# An antibody Fv against a Methanocella MoaD/ThiS family protein

The binder covered three neighbouring features of a MoaD/ThiS family protein from Methanocella: a largely hydrophobic patch of β-sheet, a short helix near the N-terminus, and the C-terminal tail. All structures and outcomes here were model predictions, and experiments might show different effects on binding.

Target sequence: MAVCVDIVGYARSLFDRPRYSFEARRGFTLKGLMEELSKLARPDFRKRIYDAATGKMNEHIAVFINSREARSLRGLDTELKDGDVVTILPPMAGG

Starting Fv: VH: EVHLLESGGNLVQPGGSLRLSCAASGFTDPLFIMSWVRQAPGKGLEWVSGVLVPNGKTDYADAVKGRFTITRDNSKNTLYLQMNSLRAEDTAIYYCAKMDILRYPLSFTSWGQGTLVTVSS VL: DIQMTQSPSSLSASVGDRVTITCQASQDILDDVAWYQQKPGKAPELRIYDASTLHTGVPSRFSGSGSGTDFTFTISSLQPEDIATYYCQQSYESPFTFGPGTKVDIK

Modelled complex:
């Protein structure tokens, strides 16, 4: 039972791997996933992607869950399910 | 199979405007970047602009910021480039190109045949 | 913006020769490099992505290597149909810049 995370472009510089897998437990949200990633990432993750201390995403980062942007769902509160693929890429403009 | 067909290239005077179109079909992935890439006669490739599908975020090369606008009509699968305040250095073949995100990360996997823009007095 | 340079700007080689083209990025871009082949009068075509992975259908005589700032594109045995200009492209961040190109001819 897994949620997979694909990391693309310069966001890969913040991690040792381009892909991670996490156990999909009941109530596991995108916020929970970002907190797990913050534990694996290099220090710049907090500034560039997600600040676990404030619970805030960088507004220029695009996060997709099965090719739907998380902002069009419930954002950080979106529940993740077994088989979900989360894609993290820096957005193009101004980012 | 992705097919891209550009149109709208023409001869135009400096300071003029032109709108390029790219008719697209055959997309099988919902997450990609559509771009314009240009090539001046006898010169190399230059990325001009792109739009992230599906969220519509755009970016531009510095040389064209404030003068060019990329847009996409989702209902017609058509990409546009509005080019204003044209200069002689904008003379080029303009390619429409699809950049993959997942399978071929941030690499251009499909290209049109290009449309020629000539900016000359 | 990330600047990409290429070397040489042009070369001529015989059929069967090994051809090597290099590309340098102005900063560390991991393995985020793609290589394109552009035949005269045609649009570019992807040959290599992620520095070393062959695109579908690309002949095995093409290869790529490198990481960080220095990248190499190799044709192990040049064929007549390989006459083209070759471009590297950084796939790390927008704007997705290209190298200036290397023109490859047969002598």
């Amino acid at each position: 039972m897994a949620v997979c995370v694909d990391i693309v472009g310069y966001a890969r510089s913040l991690f040792d791997r381009p892909r991670y897998s996490f156990e999909a437990r009941r109530g596991f949200t995108l916020k929970g996933l970002m907190e797990e990633l913050s534990k694996l990432a290099r220090p710049d993750f907090r500034k560039r992607i997600y600040d676990a201390a404030t619970g805030k995403m960088n507004e220029h980062i695009a996060v997709f869950i099965n090719s739907r942007e998380a902002r069009s769902l419930r954002g950080l509160d979106t529940e993740l399910k077994d088989g979900d693929v989360v894609t993290i890429l820096p957005p193009m403009a101004g980012g | 199979e992705v097919h891209l067909l550009e149109s709208g290239g023409n001869l135009v005077q400096p300071g003029g405007s032109l709108r390029l179109s790219c008719a697209a079909s055959g997309f099988t992935d919902p997450l990609f970047i559509m771009s314009w890439v240009r090539q001046a006669p006898g010169k190399g490739l230059e990325w001009v602009s792109g739009v992230l599908v599906p969220n519509g975020k755009t970016d531009y090369a510095d040389a064209v910021k404030g003068r060019f606008t990329i847009t996409r009509d989702n209902s017609k699968n058509t990409l546009y480039l509005q080019m204003n305040s044209l200069r002689a250095e904008d003379t080029a073949i303009y390619y429409c190109a699809k950049m993959d995100i997942l399978r071929y990360p941030l690499s251009f996997t499909s290209w049109g045949q290009g449309t020629l823009v000539t900016v000359s007095s | 913006d990330i600047q990409m340079t290429q070397s040489p700007s042009s070369l001529s080689a015989s059929v069967g020769d090994r051809v090597t083209i290099t590309c340098q990025a102005s900063q560390d871009i991991l393995d985020d490099v793609a290589w394109y082949q552009q035949k005269p009068g045609k649009a570019p075509e992807l040959r290599i992505y992620d520095a070393s992975t062959l695109h579908t259908g690309v002949p095995s005589r093409f290869s790529g290597s490198g990481s960080g700032t220095d990248f190499t594109f190799t044709i192990s045995s040049l064929q007549p149909e390989d006459i083209a200009t070759y471009y590297c492209q950084q796939s790390y961040e927008s704007p997705f810049t290209f190298g200036p190109g290397t023109k490859v001819d047969i002598k």

Binder residues carry HC or LC for the heavy or light chain, and all others belong to the target. Numbering is sequential along each chain, not by an antibody scheme.

At the start, the HC loops lay over target Phe64, Thr87 and Leu89 on the sheet and reached Met92 and Ala93 in the tail. The LC met the helix at Tyr10, Arg12 and Ser13. Each candidate was built on the running best and compared with it.

## Candidate 1: LC serine 94 to phenylalanine

Mutating LC serine 94 to phenylalanine left predicted binding essentially unchanged. In CDR-L3, the serine had only grazed target Met92, whereas the ring packed against it. However, HC Ile33 lost its own contact with Met92, so one hydrophobic contact may simply have replaced another. The starting design remained the running best.

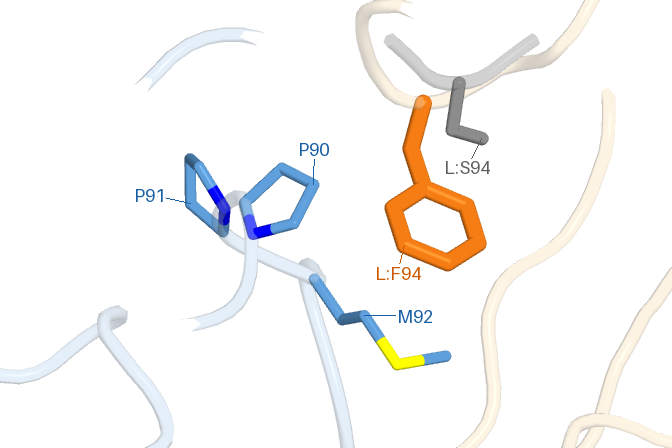
LC serine 94 to phenylalanine beside target Pro90, Pro91 and Met92, with the old side chain gray, the new one orange and target residues blue. Only one of the repeated predictions is pictured each time, with dashes for its possible hydrogen bonds; the description keeps to bonds found in a majority of the models.

## Candidate 2: LC serine 94 to glycine

With LC serine 94 changed to glycine, the design outperformed the running best in silico. The glycine formed a backbone-to-backbone hydrogen bond with the target's own Gly94. Framework residue HC Trp47 gained packing on Ala93, and HC Asp59 bonded to that residue's backbone, although HC Leu52 and HC Leu106 each lost a contact. Glycine's small size and flexibility probably let the tail settle in a way that neither serine nor phenylalanine allowed. The mutation was carried forward.

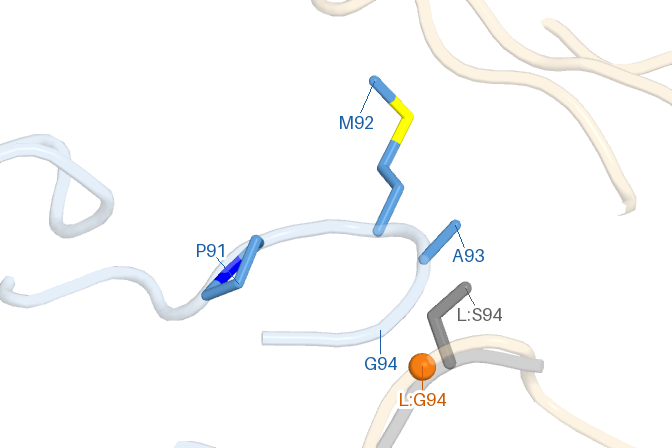
LC serine 94 to glycine, with target residues Pro91 through Gly94.

## Candidate 3: HC proline 30 to leucine and leucine 52 to proline

Pairing HC proline 30 to leucine with HC leucine 52 to proline improved predicted binding. In CDR-H2, HC Pro52 kept the leucine's contact with target Phe64 and exchanged Leu89 for Met92. In CDR-H1, HC Leu30 largely withdrew from Ser67, where HC Pro54 now packed, and HC Asn55 lost its hydrogen bond to Glu69. Proline may have stiffened CDR-H2 in a useful shape, but neither mutation could be credited alone. Both entered the running best.

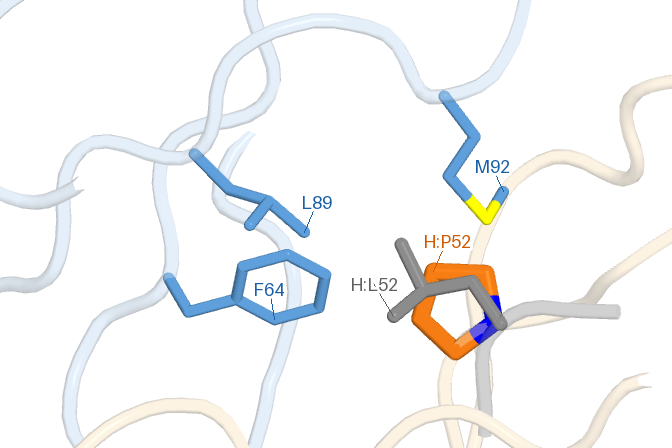
HC leucine 52 to proline, with target Phe64, Leu89 and Met92.

## Candidate 4: HC glycine 56 to tyrosine

The candidate carrying HC glycine 56 to tyrosine scored below the running best. This CDR-H2 glycine had scarcely reached target Glu69, while the tyrosine packed on Ala62, Phe64 and Glu69 and hydrogen-bonded to Arg71. Those added contacts did not explain the decline. The loop may have needed a backbone conformation that suits glycine.

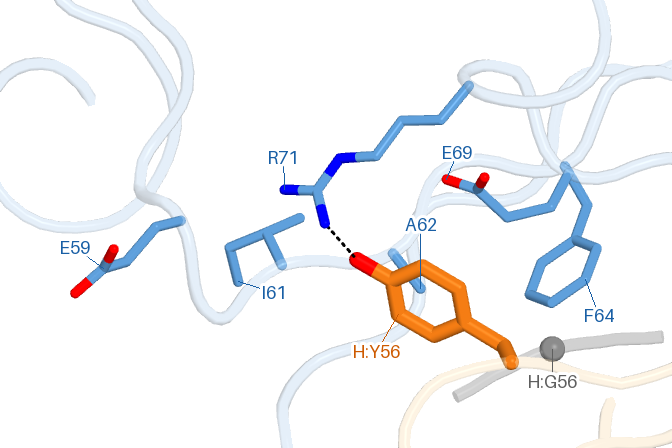
HC glycine 56 to tyrosine, with target residues including Ala62, Phe64, Glu69 and Arg71.

## Candidate 5: HC glycine 56 to asparagine

Predicted binding was reduced by HC glycine 56 to asparagine. The new side chain found no lasting target contact, and HC Pro52 gave up Phe64 while gaining Leu89. Since a small polar residue and a large aromatic one had both fallen short, the loss of glycine itself was a plausible cause. HC Gly56 stayed.

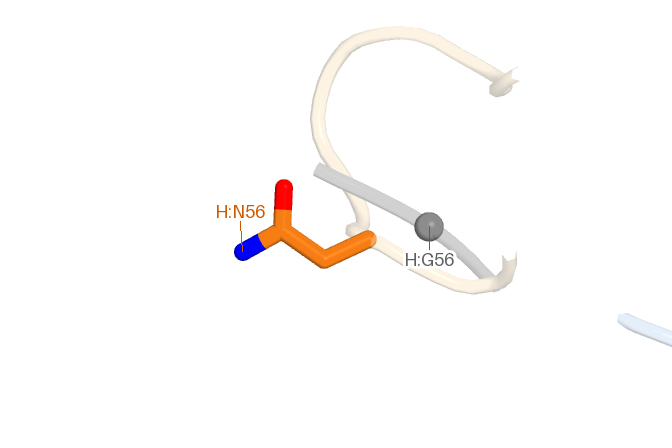
HC glycine 56 to asparagine, with the old binder overlaid on the new pose and no target residue near enough to draw.

## Candidate 6: HC leucine 106 to threonine

Changing HC leucine 106 to threonine gave a design that underperformed in silico. In the running best, this CDR-H3 leucine again packed on target Val8. The shorter, more polar threonine made no steady contact, which suggested that the site needed hydrophobic reach. The leucine was retained.

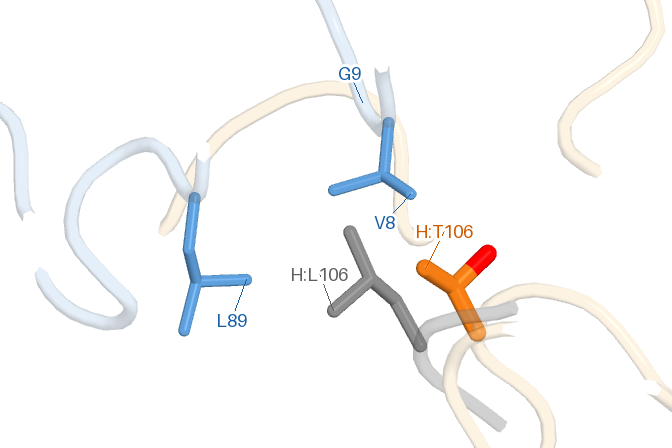
HC leucine 106 to threonine, with target Val8, Gly9 and Leu89.

## Candidate 7: LC glycine 94 to serine

Returning LC glycine 94 to serine greatly reduced predicted binding. The serine packed on target Met92 and bonded to its backbone, but the backbone bond to target Gly94 disappeared. HC Trp47 also lost Met92 and Ala93, and HC Pro52 lost Phe64. Even a small side chain here appeared to disturb how the tail lay against both chains, and the glycine stayed.

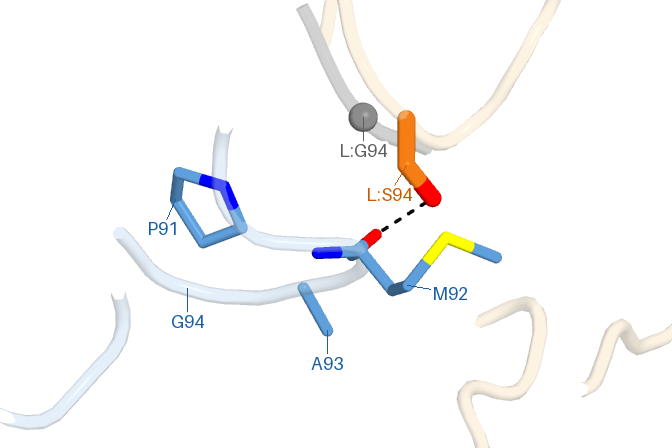
LC glycine 94 to serine, with target residues Pro91 through Gly94.

## Candidate 8: HC asparagine 55 to glycine and glycine 56 to aspartate

Together, HC asparagine 55 to glycine and HC glycine 56 to aspartate scored below the running best. HC position 55 lost its faint contacts with target Phe64, Glu69 and Ser72, and HC Asp56 placed a negative charge near Glu69. Repulsion may have added to the cost of replacing HC Gly56, though the two mutations' effects could not be separated. Neither was kept.

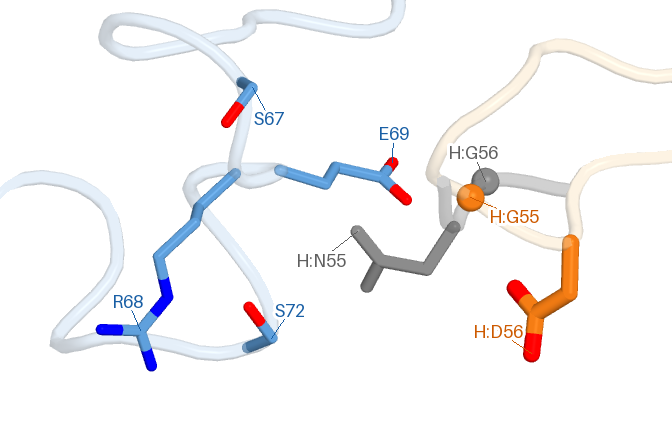
HC asparagine 55 to glycine and glycine 56 to aspartate, with target Ser67, Arg68, Glu69 and Ser72.

## Candidate 9: HC asparagine 55 to tryptophan

In silico, HC asparagine 55 to tryptophan underperformed the running best. The indole packed on target Glu69, which the asparagine had only brushed, and LC Gly94 gained a backbone bond to Pro91. Meanwhile HC Leu31 lost Thr87. Bulk against a charged edge residue may have been a poor trade for packing on the sheet. The mutation was dropped.

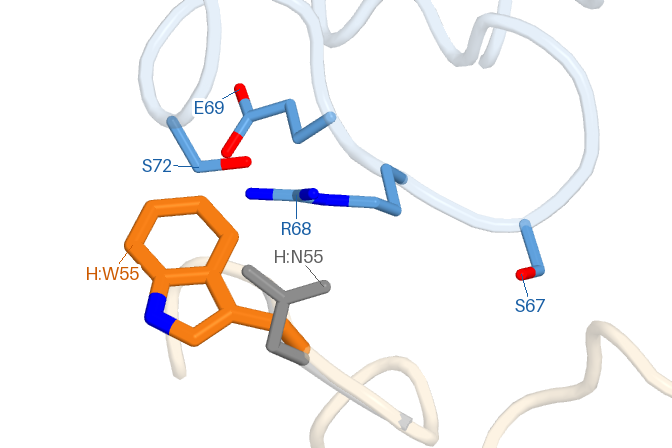
HC asparagine 55 to tryptophan, with target Ser67, Arg68, Glu69 and Ser72.

## Candidate 10: HC asparagine 55 to histidine and isoleucine 101 to tryptophan

Combining HC asparagine 55 to histidine with HC isoleucine 101 to tryptophan put the design far below the running best. The histidine, like the asparagine, made only glancing contacts. In CDR-H3, the tryptophan kept the isoleucine's contact with target Leu89 and spread onto Phe64 and Thr87, while HC Leu31 shifted from Thr87 to Asn66 and Ser67. Crowding on the sheet was a possible cause, but neither mutation was tested alone. Both were discarded.

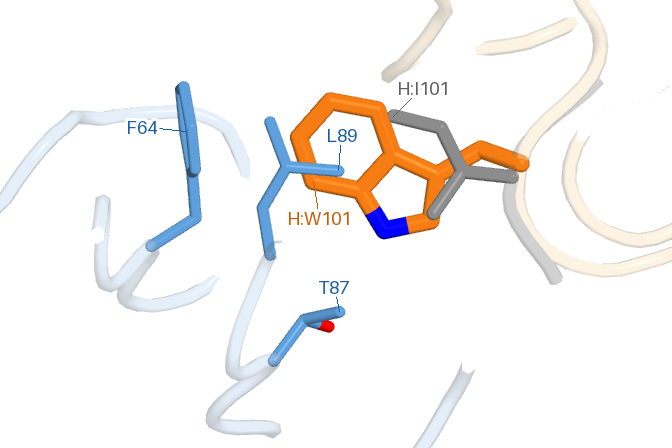
HC isoleucine 101 to tryptophan, with target Phe64, Thr87 and Leu89.

## Candidate 11: HC isoleucine 33 to valine and glycine 56 to tyrosine

Predicted binding fell with HC isoleucine 33 to valine plus HC glycine 56 to tyrosine. In CDR-H1, the shorter valine kept target Met92 but no longer reached Leu89. The tyrosine packed on Ala62, Phe64, Glu69 and Met92, while HC Pro52 and HC Asp59 lost their packing on Met92. Because the tyrosine had already underperformed alone, the valine's effect remained unclear. Neither was adopted.

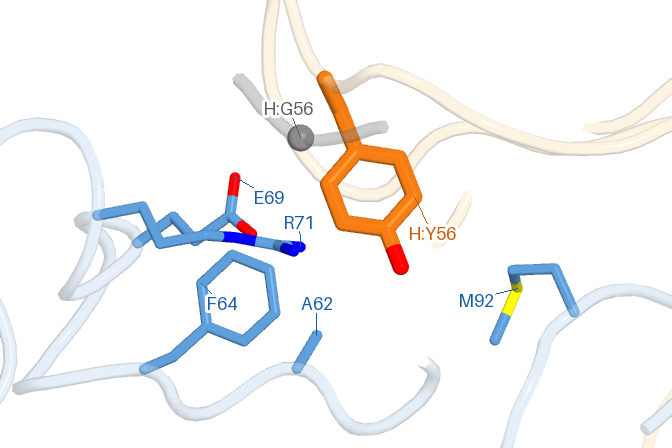
HC glycine 56 to tyrosine, with target Ala62, Phe64, Glu69, Arg71 and Met92.

## Candidate 12: HC leucine 31 to phenylalanine and proline 52 to alanine

The design with HC leucine 31 to phenylalanine and HC proline 52 to alanine underperformed by a wide margin in silico. The phenylalanine kept target Phe64 but traded Thr87 for Arg68 and Glu69. The alanine lost Phe64 and only skimmed Met92, and HC Trp47 lost its packing on the tail. The pair seemed to loosen the fit to both sheet and tail, with each mutation's share unknown. The running best stood.

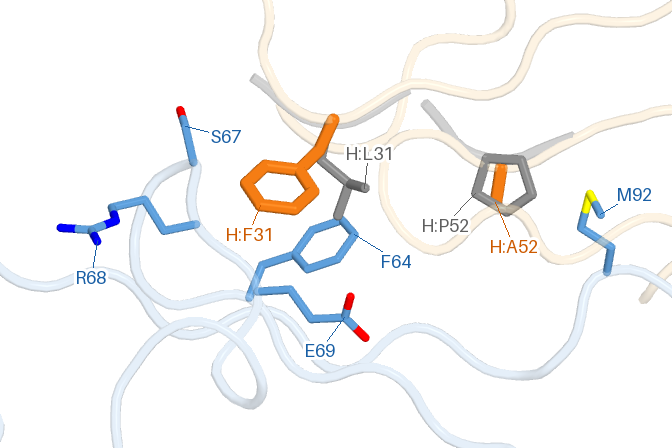
HC leucine 31 to phenylalanine and proline 52 to alanine, with the old binder overlaid on the new pose and target Phe64, Ser67, Arg68, Glu69 and Met92 drawn.

## Candidate 13: LC proline 95 to serine

Mutating LC proline 95 to serine reduced predicted binding. The proline had packed on target Ala93, whereas the serine formed a backbone bond with Met92. LC Gly94 switched its backbone partner from target Gly94 to Pro91, and LC Glu93 lost both its packing on Tyr10 and a salt bridge with Arg48. The proline, which was retained, had probably held CDR-L3 in register with the tail.

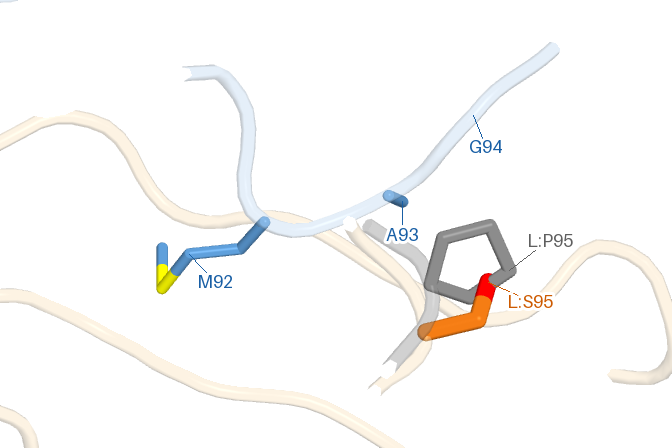
LC proline 95 to serine, with target Met92, Ala93 and Gly94.

## Candidate 14: LC tyrosine 92 to glutamate and proline 95 to lysine

With LC tyrosine 92 to glutamate and LC proline 95 to lysine, the candidate scored far below the running best. The tyrosine had packed on and hydrogen-bonded to target Tyr10 and Ser13, and the proline had rested on Ala93. The new complex could not be placed reliably, so its contacts were unknown. Replacing two packing rings with flexible charged side chains may have undone CDR-L3's fit. Neither mutation was kept.

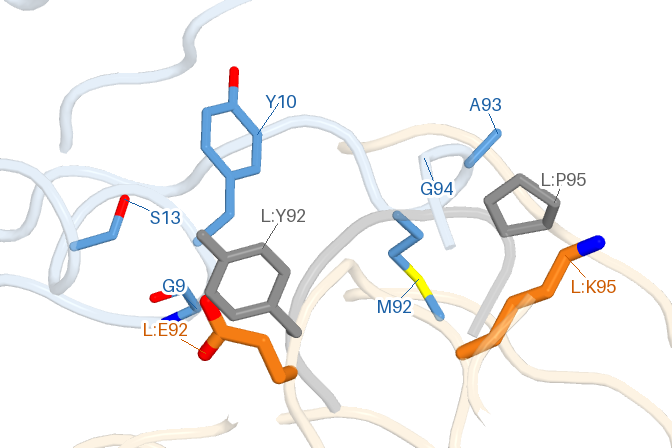
LC tyrosine 92 to glutamate and proline 95 to lysine, with target Gly9, Tyr10, Ser13, Met92, Ala93 and Gly94.

## Candidate 15: HC proline 52 to leucine and LC glycine 94 to serine

Reverting both HC proline 52 to leucine and LC glycine 94 to serine lowered predicted binding. The leucine added target Leu89 to the proline's contacts with Phe64 and Met92. The serine again lacked the backbone bond to target Gly94, and HC Trp47 again lost its packing on the tail. The drop was milder than with serine alone, hinting that the preferred residue at HC position 52 depended on how the tail lay. Both reversions were rejected.

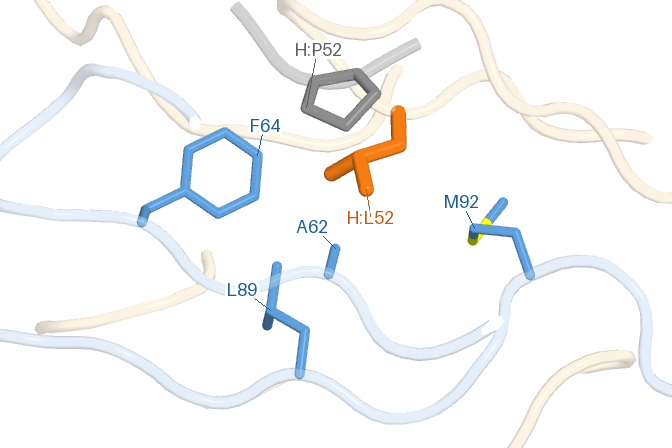
HC proline 52 to leucine, with target Ala62, Phe64, Leu89 and Met92.

## Candidate 16: LC aspartate 32 to leucine

Changing LC aspartate 32 to leucine improved predicted binding. This CDR-L1 aspartate had formed a salt bridge with target Arg12, whereas the leucine packed on Gly9 and Arg12. Neighbouring LC Asp31 lost its bridge to Arg12 as well. Exposed salt bridges often contribute little once the cost of shedding water is paid, so covering the glycine and the arginine's aliphatic stem may have been worth more. This became the running best.

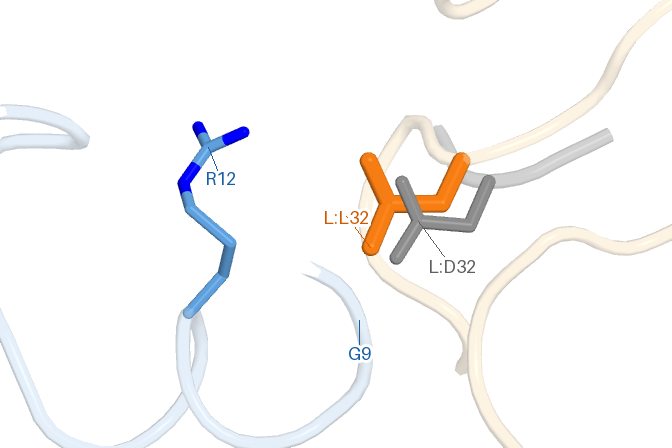
LC aspartate 32 to leucine, with target Gly9 and Arg12.

## Candidate 17: LC tyrosine 92 to phenylalanine

Predicted binding was about the same after LC tyrosine 92 to phenylalanine. The ring still packed on target Tyr10 and Ser13, and the backbone bond to Tyr10 survived. Only the hydrogen bond to Ser13 was lost, suggesting that the hydroxyl mattered little. The running best kept its tyrosine.

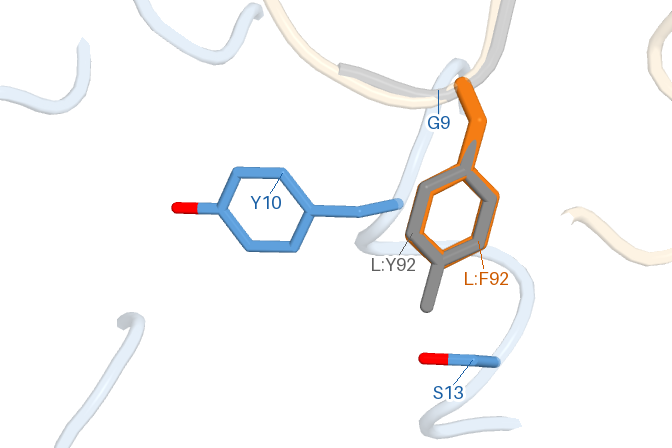
LC tyrosine 92 to phenylalanine, with target Gly9, Tyr10 and Ser13.

## The final design

Candidate 16 was the best overall, scoring far above the start with a confidently predicted interface. It carried HC proline 30 to leucine, HC leucine 52 to proline, LC aspartate 32 to leucine and LC serine 94 to glycine.

Final Fv: VH: EVHLLESGGNLVQPGGSLRLSCAASGFTDLLFIMSWVRQAPGKGLEWVSGVPVPNGKTDYADAVKGRFTITRDNSKNTLYLQMNSLRAEDTAIYYCAKMDILRYPLSFTSWGQGTLVTVSS VL: DIQMTQSPSSLSASVGDRVTITCQASQDILDLVAWYQQKPGKAPELRIYDASTLHTGVPSRFSGSGSGTDFTFTISSLQPEDIATYYCQQSYEGPFTFGPGTKVDIK

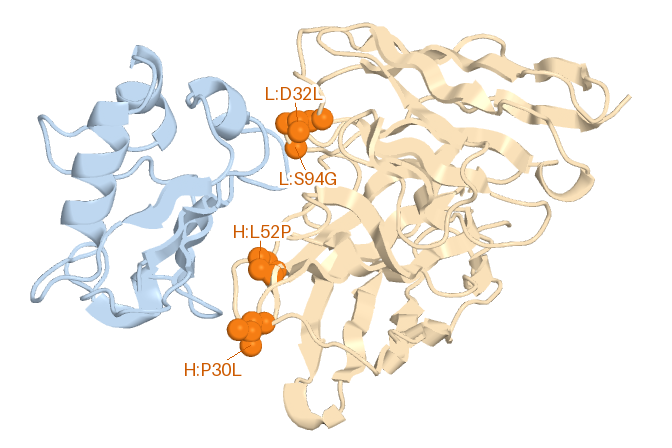
The final complex, with the target pale blue, the binder pale orange and the side chains that differ from the start as orange spheres.

## What this target wants from a binder

At the target's tail, the predictions favored close backbone pairing, with glycine at LC 94 and proline at LC 95. Around these, HC Ile33, HC Trp47, HC Asp59 and LC Phe96 enclosed Met92 and Ala93. At the helix, they favored leucine over aspartate at LC 32, against Gly9 and Arg12, and accepted either tyrosine or phenylalanine at LC 92, against Tyr10 and Ser13.

On the sheet, the favored design covered Phe64, Thr87 and Leu89 with medium-sized nonpolar side chains: HC Leu31, HC Pro52, HC Ile101 and HC Leu102. Nearby, HC Leu106 supplied hydrophobic reach to Val8. Designs with larger aromatics at HC 31 or HC 101 scored far lower, though each also carried a second mutation.

The predictions argued against replacing HC Gly56, adding bulk or negative charge near target Glu69, and disturbing CDR-L3's backbone. Extra contacts at the edge of the site did not improve predicted binding, and the favored design kept its fit to sheet, helix and tail together.